Reshaping an antibody against a HIT family protein

The starting design is an antibody Fv modelled against a HIT family protein from Propionibacteriaceae, with both its heavy chain (HC) and light chain (LC) touching the target. Every structure and binding effect here comes from computation, not measurement.

Target: MSCVFCSIAEGGIPADVVARDQTGLAFLDLHPKQPGHTLVIPREHVRDLGDGAAAFARIAPLVTSTVARLKAKLGASGIKLVVNSGAEAGQEVFHLHVHLVPFYGQSEKPADREAVVGLLCGDA

Starting design: VH: EVQLVESGPALVKPTQTLTLTCSFSGFSLTTREYYLSWIRQPPGKALEWLALITYRRGSDYITYSSSLKTRLTISKDTSKSQVVLTMTNMDPVDTATYYCARLPVKLIPSSFYFDLWGRGTLVTVSS VL: QPVLTQPPSASGTPGQRVTISCSGSSSNIGATGVSWYQQVPGTAPKLLIYGNNKRPSGVPDRFSGSKSATSASLAISGLQSEDEADYYCAAVDITSGITGVFGGGTKLTVL

In silico complex, binder last:
Amino acid sequence: MSCVFCSIAEGGIPADVVARDQTGLAFLDLHPKQPGHTLVIPREHVRDLGDGAAAFARIAPLVTSTVARLKAKLGASGIKLVVNSGAEAGQEVFHLHVHLVPFYGQSEKPADREAVVGLLCGDA
Amino acid sequence: EVQLVESGPALVKPTQTLTLTCSFSGFSLTTREYYLSWIRQPPGKALEWLALITYRRGSDYITYSSSLKTRLTISKDTSKSQVVLTMTNMDPVDTATYYCARLPVKLIPSSFYFDLWGRGTLVTVSS
Amino acid sequence: QPVLTQPPSASGTPGQRVTISCSGSSSNIGATGVSWYQQVPGTAPKLLIYGNNKRPSGVPDRFSGSKSATSASLAISGLQSEDEADYYCAAVDITSGITGVFGGGTKLTVL
């Protein structure tokens, strides 16, 4: 099966990894809606929420720990979670992914992508 | 003003090493938004992809054409806004126009395309 | 030996509709979609279609693209003499990281 997100999870395509565990991978979106916009994916290839209930449940700890990391490292005050399930809802990659979109309120946002990478991906 | 400009020798003798430089302006590789790629086209023949490079912390991300990878080296000099391709053991069949092109580093299908091309530089391999 | 397969030639008369096919695999067109390039002899290729069916600014709407599984098609309606050119499909193949792949090109003749 050839899938871009499977290739990212296997290390075949580079990504700015924020967090990982045995169930999934969290990495920075390349066209972020806010600084630190992150995608969380299961390592297992499942198409969407309808097909992926078990995989979605298994990555929930990674989702919540990644939320905490974004808040702690970037100073985000809130995180919006979005899952687009199905093409009509805007899904373009058919490998289940959870968007984590940071919001900063009155806090100063990271200046640019390099700053975000430095704060979140410095352990690499 | 976003540009790519290829430079290098117009004539190379068989067995010599070809060195080509792509000078780019109006964008940066350090933002990780783009790859730079080399593509060639022998006279009257099809386009052939050669290599790509982009910036990564630690070491750059680089891929090569599988059929030519033992002959190719791609590198960058971000201080000069340049990418350099070296191709060893040149042969008359390597006579081609060599292009530098840009590819966005987006991970969705709508983003996989070469959005900017240089004019190309003709390299003739002959005694 | 291009990774993507195109017919080597196509032809049509002014005003007609011509299609050019491109056949790939699950690791390229199936994974990353297709883009199309027009090349007038002696010039660099010019982006014509990206993301399977999207036109960049300045490309007439008589050019359209489509994709089905691992294959793609470029359509030119209202054919004009200036459309006489070489046409290439391209994709990114993800088998061994990010690599570019091109079709063999189609020479379009306007009769």

Numbering runs sequentially along each chain. HC CDR3 makes a largely hydrophobic contact: HC V105 and L107 meet target L30, HC L107 also reaches target V4 and I8 in a helix, and HC I108 rests on target V93. HC K106 hydrogen-bonds to target H31, HC R32 forms a salt bridge with target D16, and HC R56 and Y61 lean on target P14. LC I94 and I98 both touch target I13.

What does T to S at HC position 30 do? Computed binding holds about level, and the starting design remains the baseline. This CDR1 threonine only grazes target E114, and serine makes no lasting contact, so the lost methyl group probably contributes little here.

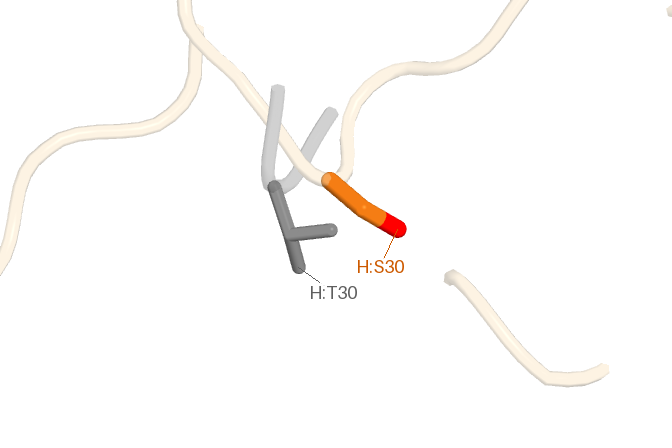
T to S at HC position 30 has no target residue close enough to draw; close-ups show old side chains in gray, new ones in orange and target residues in blue. Here and below, any dashes link polar atoms that lie close in one sampled model; the text counts only contacts that most of the models share.

How does G to Y at LC position 97 fare? Computed binding goes down sharply, so the baseline stands. This CDR3 glycine brushes target G12, and with tyrosine the antibody cannot be placed reliably. The site may lack room for a ring, or the loop may need glycine's flexibility.

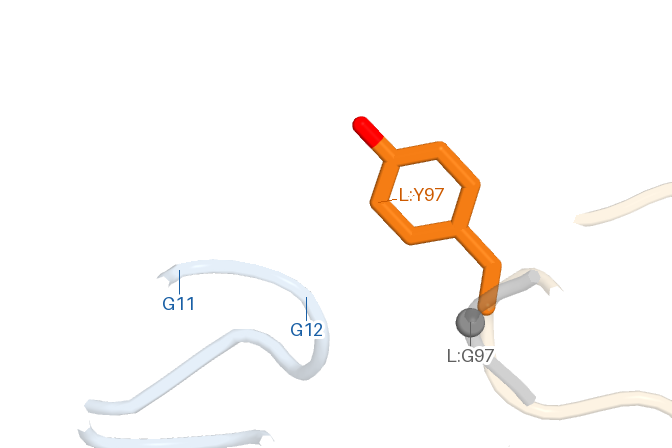
G to Y at LC position 97, with target G11 and G12.

What follows from T to N at HC position 31 with I to P at LC position 94? Computed binding falls steeply, and neither is kept. HC T31 only skims target R113, whereas LC I94, in CDR3, lies against target S2, C3 and I13. The variant has no dependable pose. Proline could distort the loop, but the two effects cannot be separated.

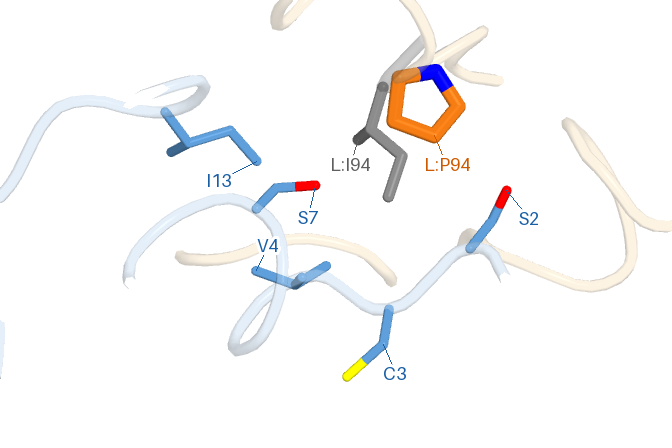
I to P at LC position 94, laid onto the earlier pose, with target S2, C3, V4, S7 and I13.

What about V to A at HC position 105, S to T at LC position 27 and G to S at LC position 97? Computed binding goes far down, and all three are dropped. In the baseline, HC V105 covers target L30, while the LC residues lightly touch target S2 and G12. With the new pose uncertain, lost hydrophobic contact and a stiffer loop are only possible explanations.

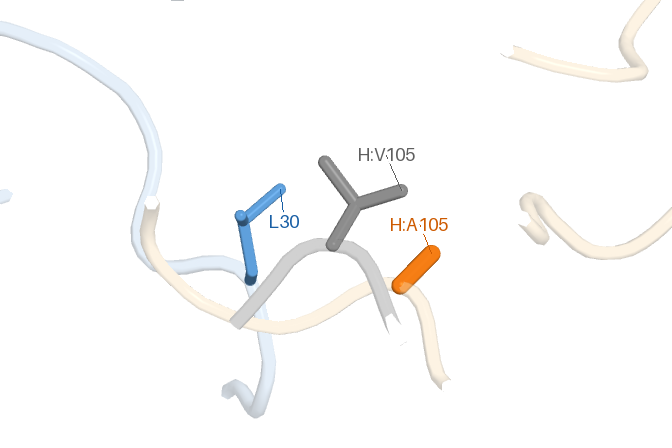
V to A at HC position 105, laid onto the earlier pose, with target L30.

What happens with I to V at LC position 94? It sends computed binding sharply down and is discarded. Valine is just one carbon smaller, yet no reliable pose emerges. This baseline seems to depend on isoleucine's fit against target S2, C3 and I13.

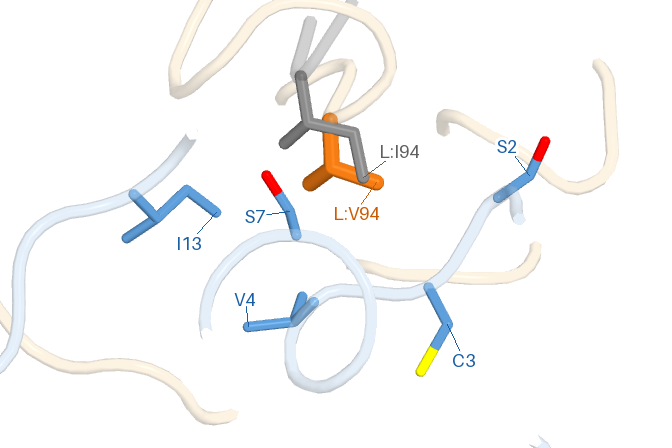
I to V at LC position 94, with target S2, C3, V4, S7 and I13.

How does G to T at LC position 97 compare? Computed binding goes down, so glycine stays beside target G12. The pose is again uncertain. Small and large replacements have now accompanied losses, suggesting that the loop needs glycine's backbone freedom or has little room for any side chain.

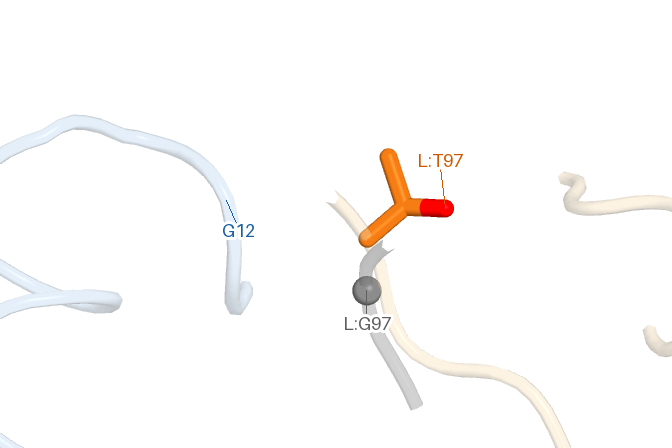
G to T at LC position 97, with target G12.

What comes of I to V at HC position 108, S to E at LC position 26 and I to L at LC position 94? Computed binding drops, leaving the baseline unchanged. HC I108 meets target V93, LC S26 grazes target S2, and LC I94 covers target S2, C3 and I13. The variant's contacts cannot be trusted, though altering either isoleucine's shape could loosen the fit.

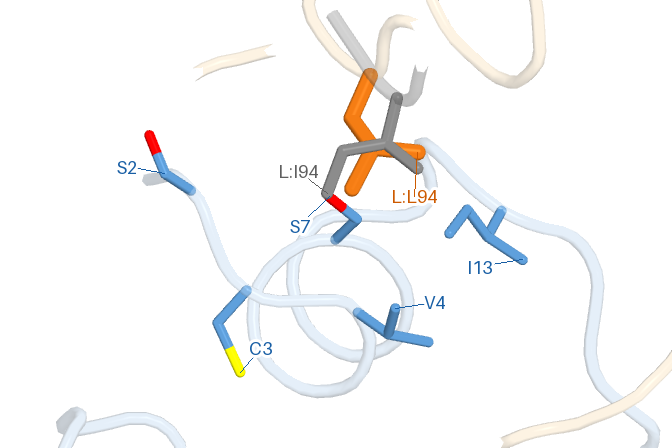
I to L at LC position 94, with target S2, C3, V4, S7 and I13.

What do E to V at HC position 33, L to F at HC position 107 and S to A at HC position 110 do together? Computed binding goes up sharply, and this becomes the baseline. HC E33 and S110 have no lasting contacts, but the new valine meets target L30 and R113, and the alanine meets target V4. HC F107 keeps target I8 and L30, leaves V4, and adds F5, A15 and F27. Fuller coverage of this hydrophobic patch plausibly helps, though no single substitution can take the credit. Meanwhile HC R56 gains salt bridges to target D16 and E114, and HC R32 loses its own.

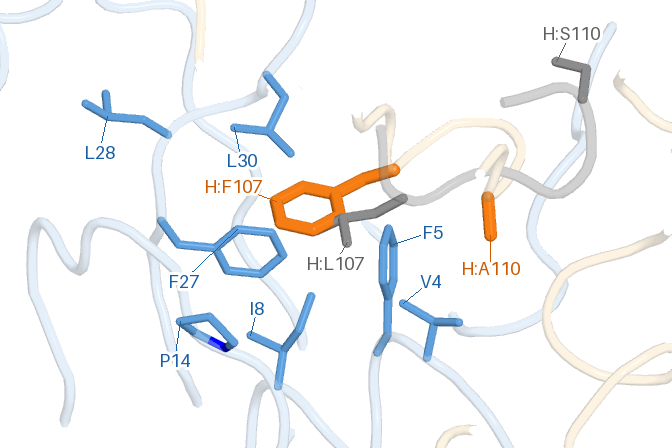
L to F at HC position 107 and S to A at HC position 110, with target residues including V4, F5, I8, F27 and L30.

What is the effect of G to N at HC position 58? Computed binding goes up, and the substitution joins the baseline. Neither residue at this CDR2 site holds a target contact, so the effect may be indirect. HC T31 gains a backbone hydrogen bond to target R113 and HC R32 regains its bridge to target D16, while HC R56 loses its bridge to target E114.

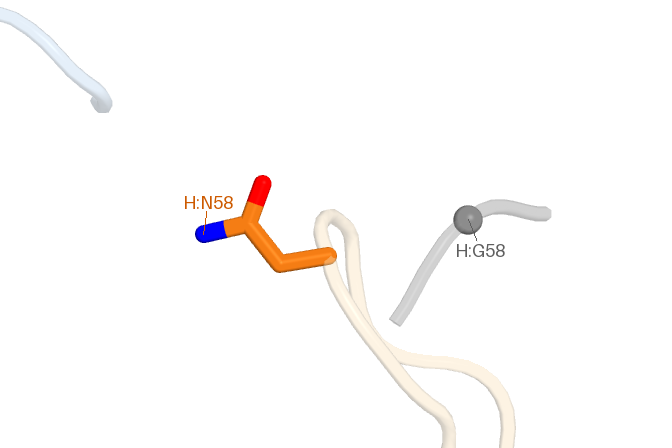
G to N at HC position 58, with the old binder laid onto the new pose and no target residue close enough to draw.

How do R to I at HC position 57, I to M at HC position 108 and T to M at LC position 32 fare? Computed binding goes down steeply, and none is retained. HC M108 keeps isoleucine's contacts with target F5, L39 and V93 and adds H97 and H99, while LC M32 firms up a glancing contact with target V4. HC I57 touches target C121 but lacks arginine's hydrogen bond to its backbone. That loss, or the cost of ordering flexible methionines, may outweigh the added contacts.

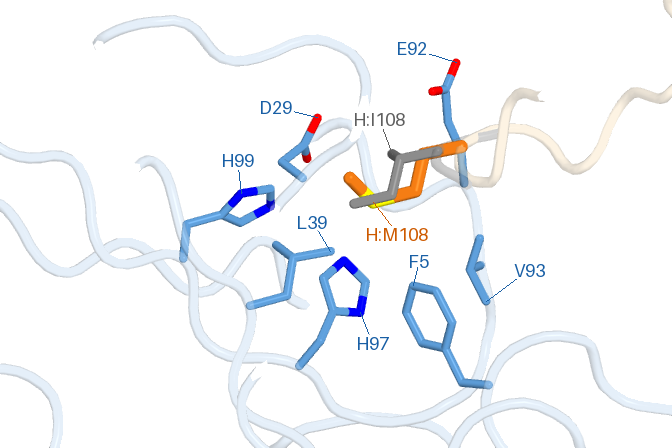
I to M at HC position 108, with target residues including F5, L39, V93, H97 and H99.

What about Y to D at HC position 55 with P to Y at HC position 104? Computed binding rises greatly, and both enter the baseline. Neither old residue engages the target steadily. HC Y104 now lies against target H31 and hydrogen-bonds to it, a pairing suited to a ring bearing a hydroxyl. HC D55 sits near the like charge of target E114, which looks unfavorable, so tyrosine is the likelier contributor, although it is not tested alone.

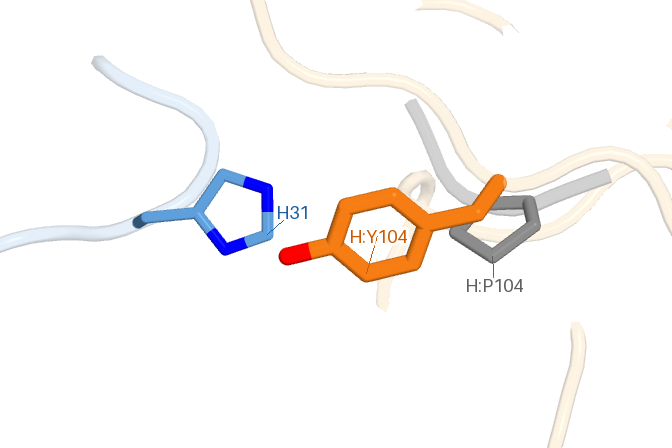
P to Y at HC position 104, with target H31.

What results from T to H at HC position 30, Y to V at HC position 61 and A to N at LC position 31? Computed binding goes far down, and the baseline holds. Histidine preserves threonine's contact with target E114. LC N31 trades alanine's packing against target S2 for a hydrogen bond to its backbone and contact with target C3. HC V61 still meets target P14 but loses tyrosine's hydrogen bond to the target G12 backbone. Losing the ring is one possible cause.

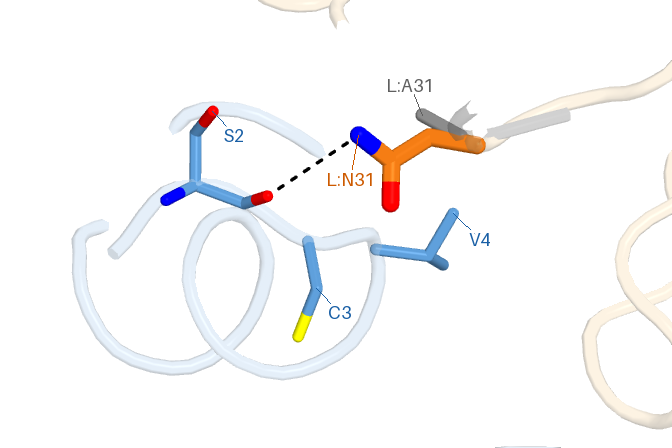
A to N at LC position 31, with target S2, C3 and V4.

How do V to I at HC position 33, Y to F at HC position 61 and I to V at LC position 94 compare? Computed binding is about unchanged, so they are not carried forward. HC I33 retains target L30 and H31. HC F61 loses the hydrogen bond but lies against target G12 and P14, suggesting that the ring matters more than the hydroxyl. LC V94 makes only glancing contacts where isoleucine covers target S2, C3 and V4. Its earlier cost may be cushioned by the remodelled HC interface or offset by the accompanying substitutions.

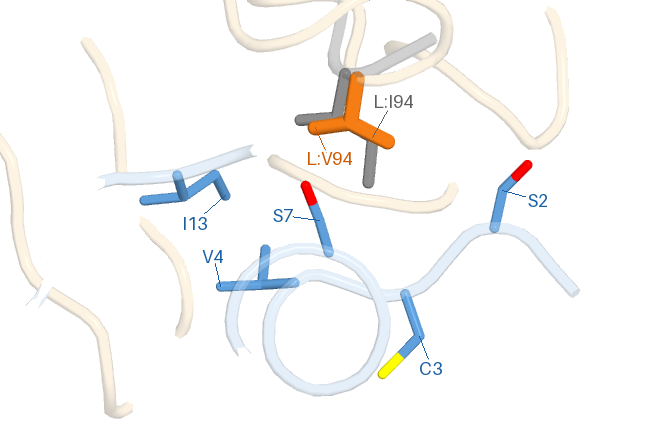
I to V at LC position 94, with target S2, C3, V4, S7 and I13.

What follows from Y to H at HC position 61, Y to S at HC position 104 and I to F at LC position 94? Computed binding drops sharply, and the set is discarded. HC H61 keeps target P14 but loses the bond to target G12, HC S104 gives up target H31, and LC F94 keeps target V4 while exchanging S2 and C3 for I13. This fits a useful role for HC Y104 without isolating it.

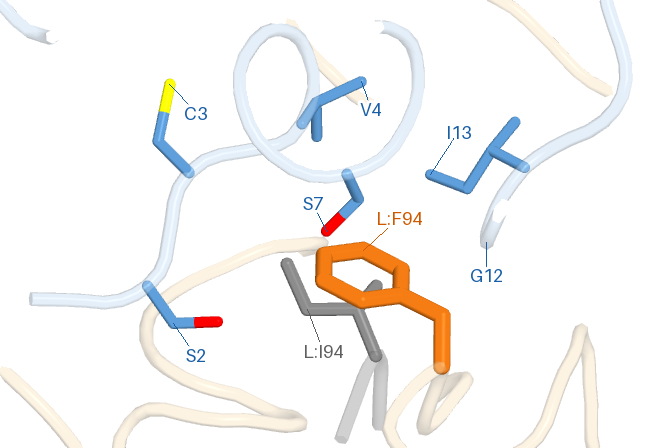
I to F at LC position 94, with target S2, C3, V4, S7, G12 and I13.

What does P to S at HC position 109 do? Computed binding stays about level, and proline remains. Both residues touch target E92. LC K54 gains a salt bridge to that glutamate, while HC I108 trades target F5 and V93 for H99, so the shifts may cancel.

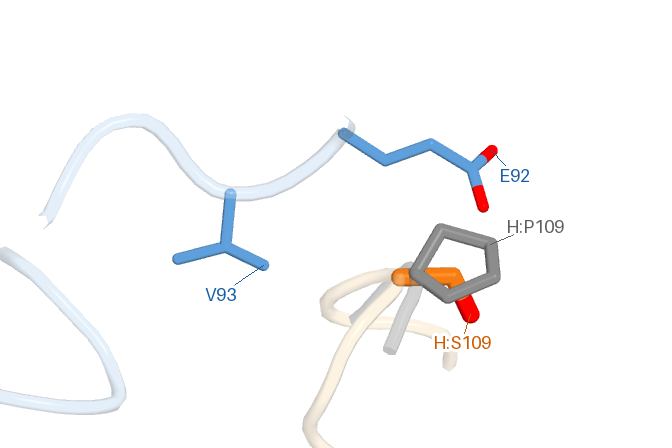
P to S at HC position 109, with target E92 and V93.

The best design overall carries HC V33, D55, N58, Y104, F107 and A110, with the LC unchanged. Its computed binding is far above the start, and its interface is predicted with confidence.

Final design: VH: EVQLVESGPALVKPTQTLTLTCSFSGFSLTTRVYYLSWIRQPPGKALEWLALITDRRNSDYITYSSSLKTRLTISKDTSKSQVVLTMTNMDPVDTATYYCARLYVKFIPASFYFDLWGRGTLVTVSS VL: QPVLTQPPSASGTPGQRVTISCSGSSSNIGATGVSWYQQVPGTAPKLLIYGNNKRPSGVPDRFSGSKSATSASLAISGLQSEDEADYYCAAVDITSGITGVFGGGTKLTVL

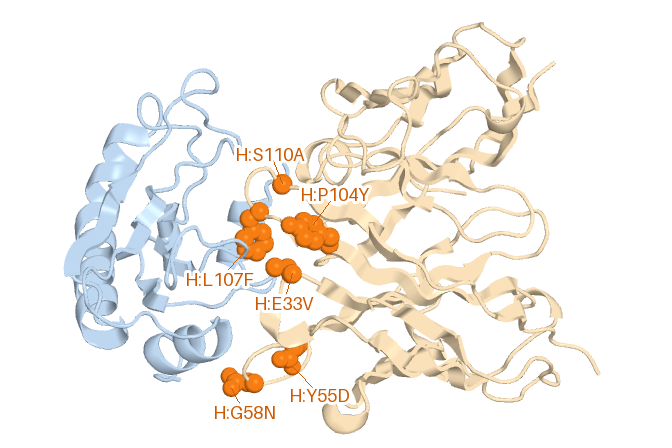
The whole final complex, with the target pale blue, the binder pale orange and side chains that differ from the start as orange spheres.

Against this target, the predictions favor a hydrophobic HC CDR3: phenylalanine at 107 against target F5, I8, I13, F27 and L30, flanked by valine at 105 and isoleucine at 108. They also favor a branched hydrophobic residue at HC 33, tyrosine at HC 104 beside target H31, a six-membered aromatic ring at HC 61 over target P14, and arginines at HC 32 and 57 for the target's acidic residues and C121 backbone, respectively. Most of these preferences are inferred from contacts and grouped substitutions, whereas asparagine at HC 58 raises computed binding by itself. On the LC, isoleucine at 94 and glycine at 97 are the safest predicted choices. The predictions argue against shrinking the aromatic anchors, adding a side chain at LC 97, or assuming that extra contacts alone make a better design.